# Designing a minibinder for a Streptomyces PRC-barrel protein

The target is a PRC-barrel domain-containing protein from Streptomyces, and the sequence shown may be just one domain of it.

Target sequence: MSDGQSPWVGDLVHDEDTRRRGIVTDVRGGAVWVLRPEWGQGQWASRRPDRLTLIMLREDLRDQV

The site on the target spans a strand carrying I23 to D26, a loop with W8 and V9, strand residue R36 and the loop from P37 to Q41, and a helix bearing R58, L61 and R62, followed by V65.

The binder has 94 residues and at first cannot be placed reliably on the target.

Starting sequence: MSEEERIVKELLEESKRNVEKFLSSKYGKKSFFATHGSASKDKKLLEKVGKEFVKKLEKYVKSKKKITADILATVHERKGEYHLNPFVWLYLNN

Computed backbone of the complex, before any changes:
Amino acid sequence: MSDGQSPWVGDLVHDEDTRRRGIVTDVRGGAVWVLRPEWGQGQWASRRPDRLTLIMLREDLRDQV
Amino acid sequence: MSEEERIVKELLEESKRNVEKFLSSKYGKKSFFATHGSASKDKKLLEKVGKEFVKKLEKYVKSKKKITADILATVHERKGEYHLNPFVWLYLNN
Repeated sequence: MSDGQSPWVGDLVHDEDTRRRGIVTDVRGGAVWVLRPEWGQGQWASRRPDRLTLIMLREDLRDQV
Repeated sequence: MSEEERIVKELLEESKRNVEKFLSSKYGKKSFFATHGSASKDKKLLEKVGKEFVKKLEKYVKSKKKITADILATVHERKGEYHLNPFVWLYLNN
């Protein structure tokens, strides 16, 4: 139904280009996915959402503490 | 109570529950959670909600003294609507 290959703000993904897990914190202009690590400081960006593999949907993250 | 205040209250109640759950954790050194999201055609409403939410949650977390928080409440656009999807990272102080 939806384009389930593009992660959305709140999703936990694996960025295949950097080999890092990140949480999508913003999607700018439909073109740039801003990511933060689950832990620690920093952020990076991806322009290739097809390289962002979904690990966990935002809805499922809401139950994690 | 305004719509802004109602949304902030809901986000805070959810977030405070998660903060307390983390504080009760036996093994938790750090945690993160995402609150429920809010959508509206009124961008200014969501911007106000985000600012007030951050302010109030920071105050709550500071009152605990055991933890620090990194709180992100960004408003972004998707398909003709605006969305607020807060994230909170919690770290146990030394």

All structures and binding effects described here are computed, not measured. Each variant is made from the best design so far, called the parent, and is compared with it. Mutations are always in the binder.

## 1. A34→V and H83→E

How do A34→V and H83→E alter the interaction with the target? The predicted interaction is enhanced, and this variant becomes the parent.

V34, in the binder's first strand, rests against target R58 and R62, while E83, in the fifth, hydrogen-bonds to target W8. Valine can cover the nonpolar stems of arginines, and glutamate can accept a hydrogen bond from an indole NH. Either mutation could account for the gain.

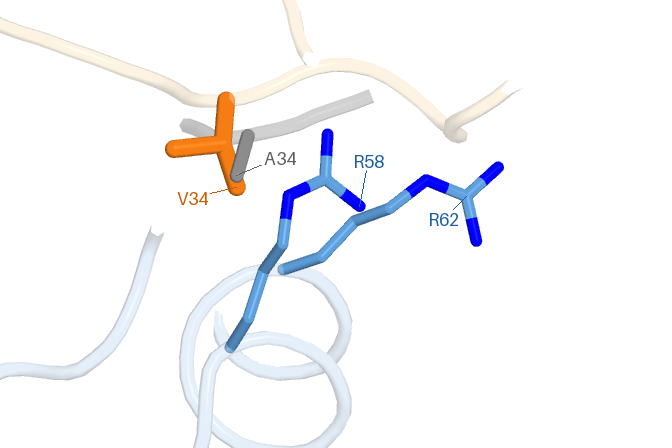
A34→V beside target R58 and R62, with the old side chain in gray, the new one in orange and target residues in blue. Only one of the repeated predictions is pictured each time, with dashes for its possible hydrogen bonds; the text goes by what most predictions agree on, which may be fewer bonds.

## 2. E14→I and R78→M

What happens to binding with E14→I and R78→M? It is predicted to go down, so the parent stays.

In the binder's first helix, E14 forms a salt bridge with target R62 that isoleucine cannot replace. In the fourth strand, R78 lies against target W8, whereas methionine only grazes W8 and R58. The binder shifts, and its new hydrogen bonds to target R62 and T25 apparently do not compensate.

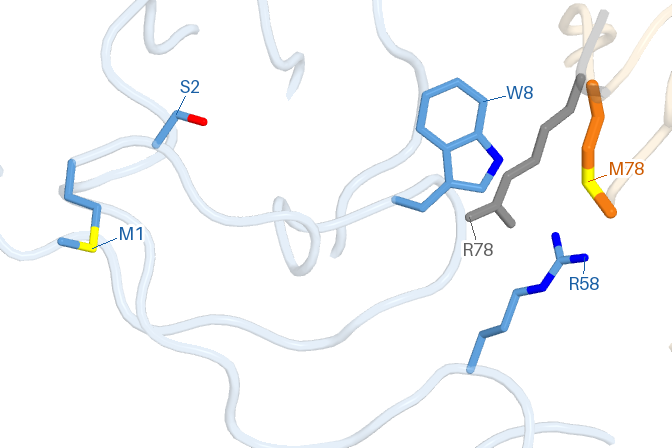
R78→M with target W8 and R58.

## 3. F32→L and H76→Y

Are F32→L and H76→Y a cause for concern? Yes, binding is predicted to worsen, and both are dropped.

In the parent, first-strand F32 contacts target I23 and E38, while fourth-strand H76 touches target V9 and hydrogen-bonds to D26. The variant has no dependable placement, so its contacts cannot be read. Tyrosine may be too long to reproduce the histidine's bond, though this pair does not isolate that effect.

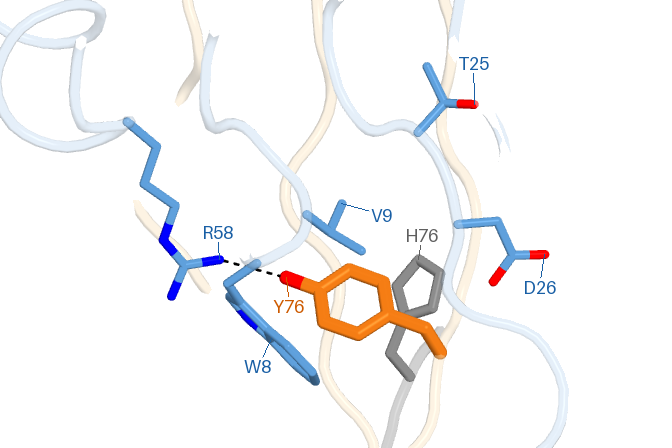
H76→Y with target W8, V9, T25, D26 and R58.

## 4. K29→M and F32→L

Do K29→M and F32→L damage the interface? Yes, modelled binding suffers, and the parent is retained.

Binder loop residue 29 loses its faint touch on target W39. L32 keeps target I23 but exchanges E38 for W39. Elsewhere, binder W89 moves its hydrogen bond from the backbone of target P37 to that of E38, and binder T35 loses its backbone bond to target R58. The rearranged fit may be less snug.

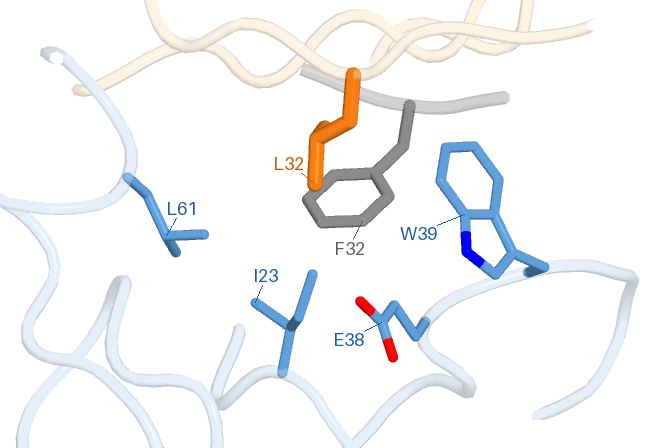
F32→L with target I23, E38, W39 and L61.

## 5. F87→L

What is the binding outcome of F87→L? An improvement is predicted, and the mutation joins the parent.

In the binder's sixth strand, F87 spreads over target V9, G10, I23 and T25, while leucine meets only T25. However, binder H76 now reaches target W8, and binder W89 reaches target I23. Although some contacts with the target's E38 to Q41 stretch disappear, the smaller side chain may let the binder's strands settle more comfortably.

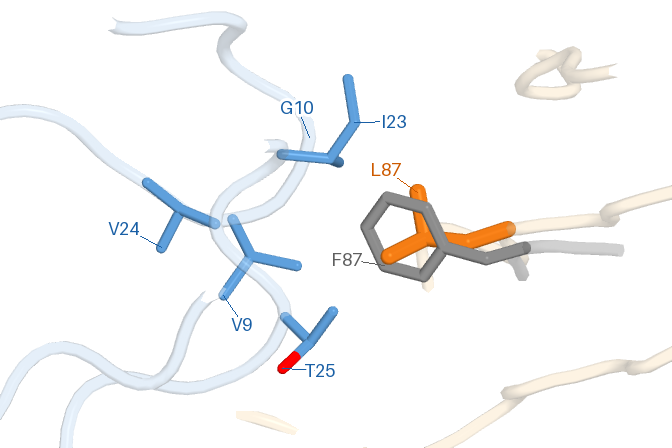
F87→L with target V9, G10, I23, V24 and T25.

## 6. R78→M and L87→F

How do R78→M and L87→F change the interaction? It is greatly diminished in the prediction, and neither is kept.

Binder F87 regains its broad footprint, but M78 only brushes target W8, which the arginine lies against. Hydrogen bonds from binder H76 to target D26 and from binder E83 to target W8 also vanish. Phenylalanine reverses the previous gain, and losing the arginine may add to the cost.

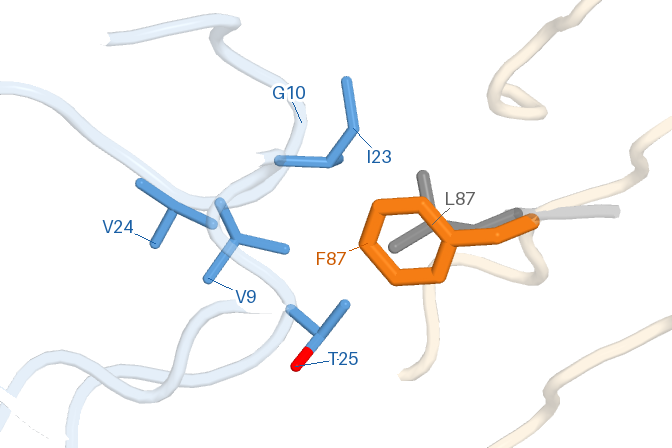
L87→F with target V9, G10, I23, V24 and T25.

## 7. L72→A

What happens to binding in the L72→A variant? It is expected to fall, so leucine stays.

L72, in the binder's third strand, sits against target T25. Alanine makes no lasting contact with the target. Because this is the only mutation, the loss belongs to position 72, which probably needs enough nonpolar bulk to cover the threonine.

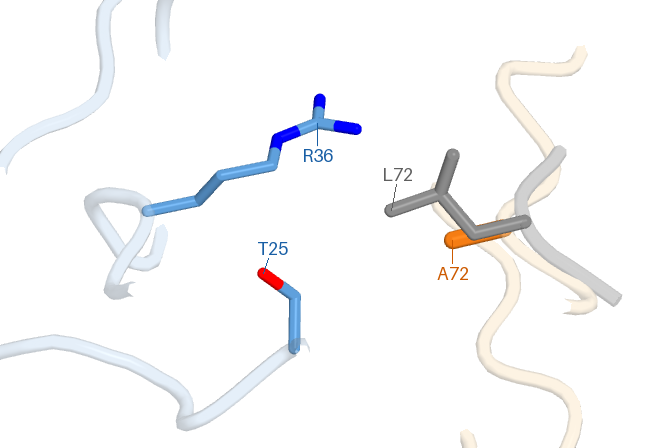
L72→A with target T25 and R36.

## 8. K29→L and F32→I

Is there reason to worry about K29→L and F32→I? Yes, predicted binding weakens, and the parent stands.

Binder L29 gives up the lysine's light contact with target W39. Binder I32 keeps target I23 and adds W39, so the contacts offer no clear explanation. A branched side chain may fit less well than a flat ring, or the binder's loop may prefer a polar residue at 29.

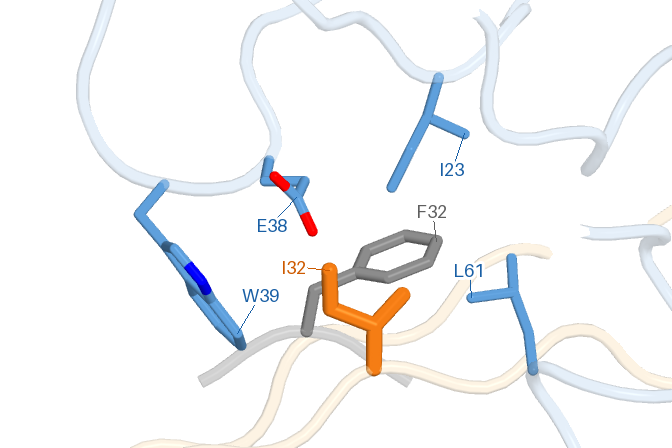
F32→I with target I23, E38, W39 and L61.

## 9. E77→Y and W89→K

Do E77→Y and W89→K harm the interface? Yes, computed binding suffers badly, and both are discarded.

W89, in the binder's sixth strand, covers target I23, T25 and R36 and hydrogen-bonds to the P37 backbone. Lysine bonds to the backbones of target P37 and G40, but loses that packing and brings a positive charge near R36. The binder also shifts. These changes probably matter more than the loss of binder E77's marginal contact with target W8.

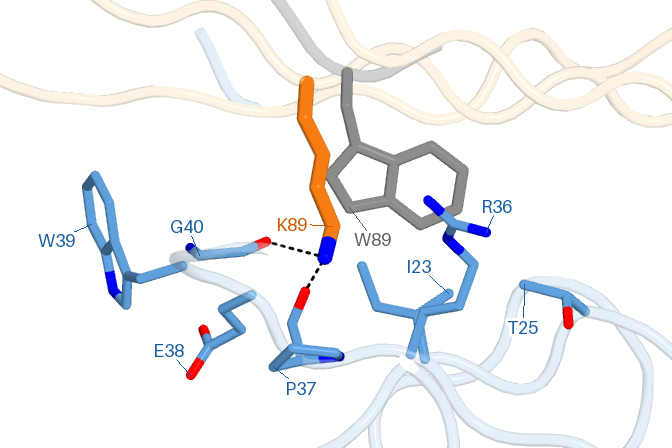
W89→K with target I23, T25, R36, P37 and G40.

## 10. N85→L

What is the outcome of N85→L for binding? No meaningful shift is predicted, and the parent keeps asparagine.

Binder loop residue N85 hydrogen-bonds to target R58. Leucine cannot, but it stays against R58 and adds target V9. Meanwhile, binder E83 trades its bond to target W8 for a salt bridge with R58, and binder R78 comes near that same positive charge. Gains and losses seem to cancel.

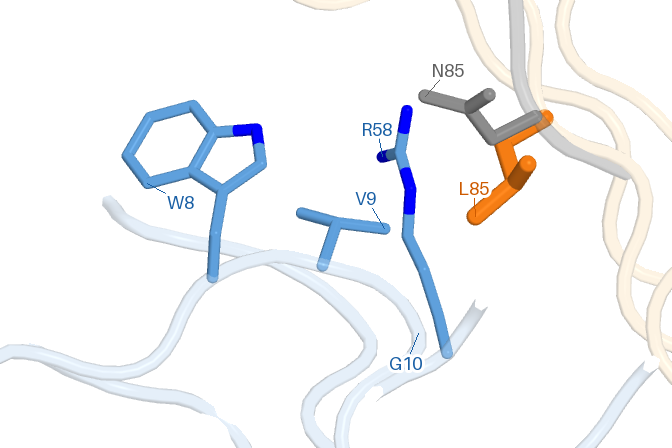
N85→L with target W8, V9, G10 and R58.

## 11. H76→Y and R78→D

How do H76→Y and R78→D affect the interaction? The modelled interaction is sharply diminished, so the parent is unchanged.

In the parent, H76 contacts target W8 and V9 and hydrogen-bonds to D26, while R78 leans on W8. With both replaced, the binder has no reliable placement. This also happens in variant 3, casting suspicion on tyrosine at 76, though a short, negative aspartate is also an unlikely substitute for arginine.

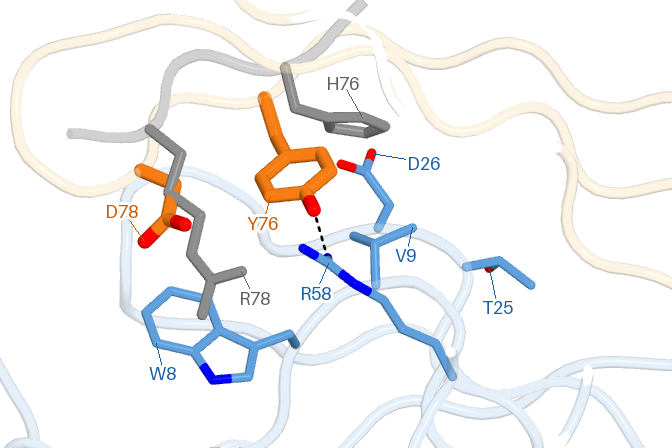
H76→Y and R78→D with target W8, V9, T25, D26 and R58.

## 12. S31→G and T35→I

What happens to binding with S31→G and T35→I? It goes down in the prediction, and the pair is set aside.

Both binder loop positions only skim the target before and after, 31 near target W39 and 35 near R62. The likelier cost lies elsewhere: despite some new contacts, binder E14 loses its salt bridge with target R62, and binder N85 loses its hydrogen bond to target R58.

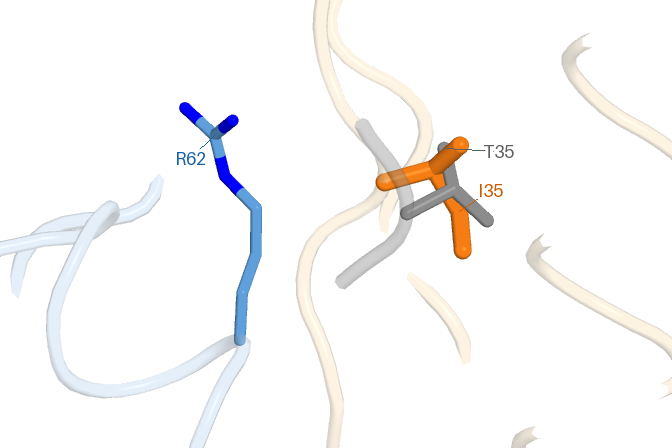
T35→I with target R62.

## 13. T35→I and H36→L

Should T35→I and H36→L raise concern? Yes, binding is predicted to worsen, and neither is carried forward.

In this binder loop, I35 has no stable contact, while L36 extends the histidine's contact with target R62 to R58 and E59. However, binder V34 leaves both target arginines, and binder N85 no longer lies against R58. The leucine's wider reach may come at its neighbours' expense, or isoleucine may distort the loop.

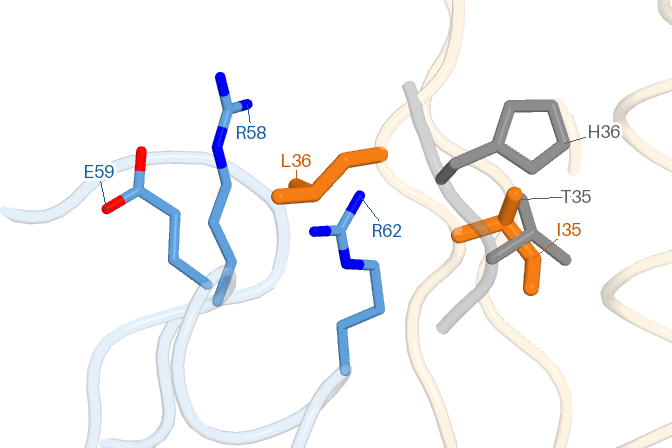
H36→L and T35→I with target R58, E59 and R62.

## 14. F32→W

Does F32→W damage the interface? Yes, binding is expected to suffer, so phenylalanine remains.

Binder F32 rests on target I23, and tryptophan reaches E38, W39 and L61 as well. Yet binder W89 loses its hydrogen bond to the backbone of target P37. The larger ring may disturb the fit around that target loop, a reminder that touching more residues need not help.

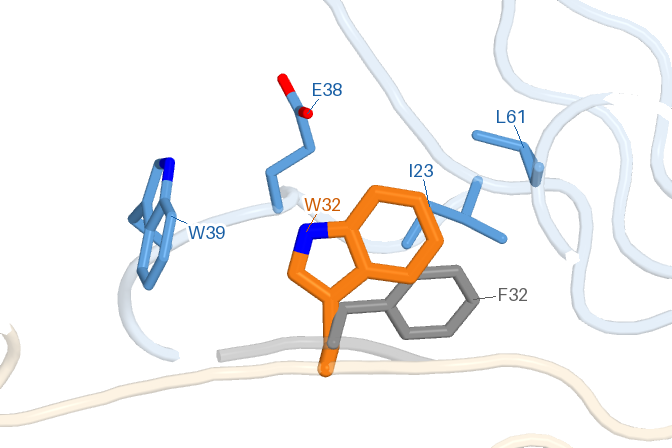
F32→W with target I23, E38, W39 and L61.

## 15. F22→M and H36→Q

What is the binding outcome of F22→M and H36→Q? The prediction is an improvement, and both enter the parent.

Position 22, in the binder's first helix, has no sustained target contact with either side chain. Binder H36 lies against target R62, whereas glutamine only grazes R58 and R62. These contacts do not explain the gain, and neither mutation can be credited alone.

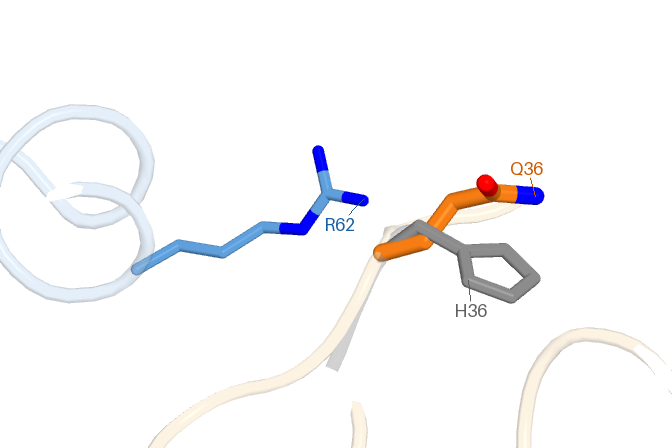
H36→Q with target R62.

## 16. Q36→W and R78→Y

How do Q36→W and R78→Y alter the interaction? It is predicted to be much weaker, and both are dropped.

Binder W36 presses on target R62 where glutamine has little contact, and Y78 still meets target W8. Binder E83 gains a salt bridge with target R58, but that arginine loses its bond to the binder's T35 backbone and its packing with N85. Bulk at 36 may displace the loop, and tyrosine lacks the positive charge that can attract a tryptophan ring.

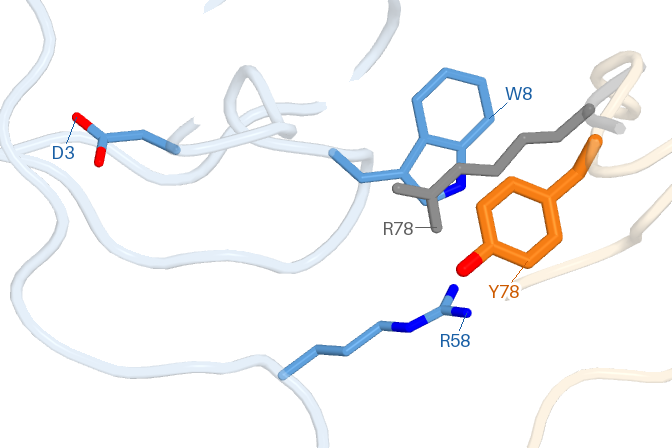
R78→Y with target D3, W8 and R58.

## 17. K30→V and S31→G

What happens to binding with K30→V and S31→G? It is predicted to go up, and this variant becomes the parent.

Binder K30 lies against target W39, whereas V30 and G31 each touch it only lightly. S31 has no lasting contact. The contacts leave the gain unexplained, though the binder's loop may turn more easily. S31→G also appears in the weaker variant 12, so it is no guarantee of improvement.

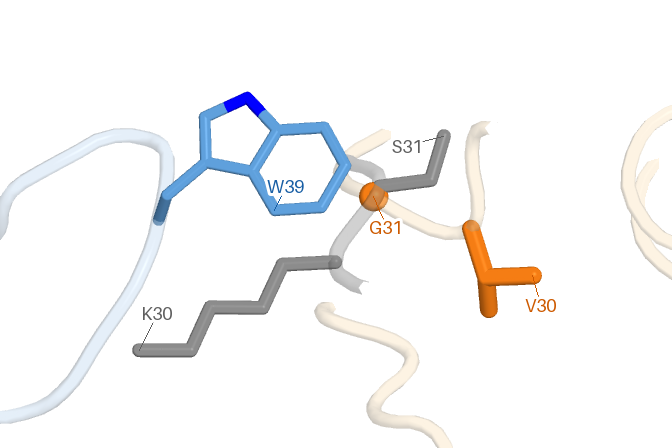
K30→V and S31→G with target W39, the old binder overlaid on the new pose.

## 18. E14→H and Q36→D

Are E14→H and Q36→D grounds for worry? Yes, binding is predicted to worsen greatly, and the parent stays.

Binder H14 still touches target R62 but loses the glutamate's salt bridge. Binder D36 forms its own salt bridge with R62, replacing the glutamine's faint contact. A charge pair made from the loop may be a poor substitute for one that tethers the helix, although the mutations are not tested separately.

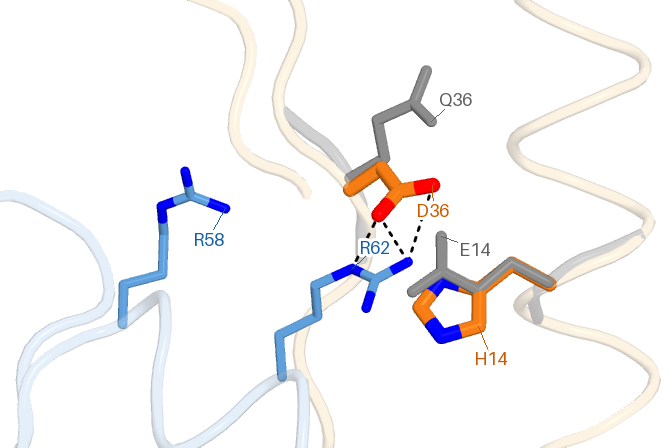
Q36→D and E14→H with target R58 and R62.

## 19. F32→L and L72→S

Do F32→L and L72→S hurt the interface? Yes, modelled binding suffers heavily, and neither is kept.

Binder L32 holds the phenylalanine's contact with target I23. Binder L72 covers target T25 and R36, but small, polar serine scarcely reaches T25. This echoes L72→A and suggests that lost packing is a major cost, with the missing ring at 32 possibly adding to it.

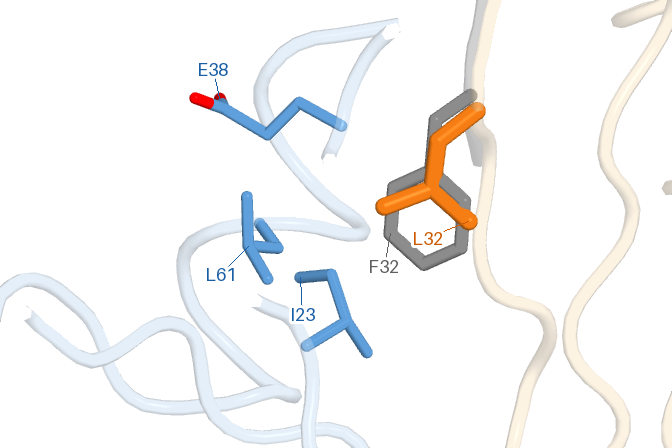
F32→L with target I23, E38 and L61.

## The resulting design

The best design is variant 17, which carries F22→M, K30→V, S31→G, A34→V, H36→Q, H83→E and F87→L. It is predicted to bind far better than the starting design, and its interface is modelled with confidence.

Final sequence: MSEEERIVKELLEESKRNVEKMLSSKYGKVGFFVTQGSASKDKKLLEKVGKEFVKKLEKYVKSKKKITADILATVHERKGEYELNPLVWLYLNN

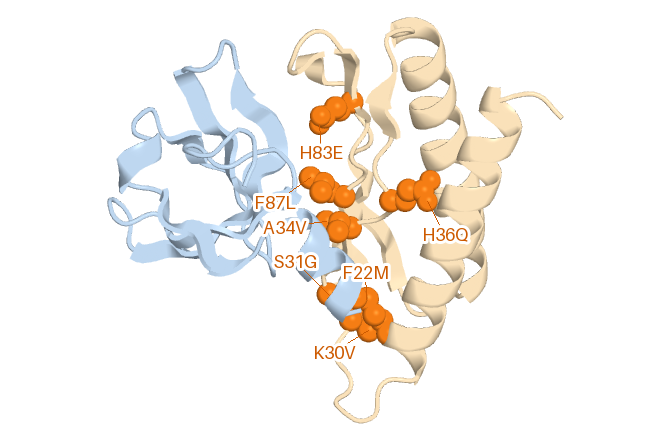
The whole final complex, with the target in pale blue, the binder in pale orange and side chains that differ from the start as orange spheres.

## What this target wants from a binder

Over target I23, T25 and R36, the predictions favor nonpolar side chains of well-matched size: phenylalanine at binder position 32, leucines at 72 and 87, and tryptophan at 89, which also hydrogen-bonds to the target's P37 backbone. Binder D70 adds a salt bridge with target R36, and binder Y91 bonds to the backbone of target G40, though neither position is varied.

Around target W8, V9 and D26, they favor polar side chains that pack or hydrogen-bond: binder H76, R78 and E83. Along the target helix, they favor glutamate at binder position 14 to pair with R62 and a compact valine at 34, with the backbone of binder T35 bonding to R58. Binder position 85 accepts asparagine or leucine. At the edges, binder N18 and K21 meet target V65, and binder K29 meets target W39.

The predictions argue against shrinking binder residue 72 or enlarging 32 or 87. On the evidence of paired mutations only, they also discourage tyrosine at 76, lysine at 89, isoleucine at 35, aliphatic residues at 32, and replacing E14 or R78. Overall, they favor side chains that fit while preserving their neighbours' hydrogen bonds and salt bridges over those that simply touch more of the target.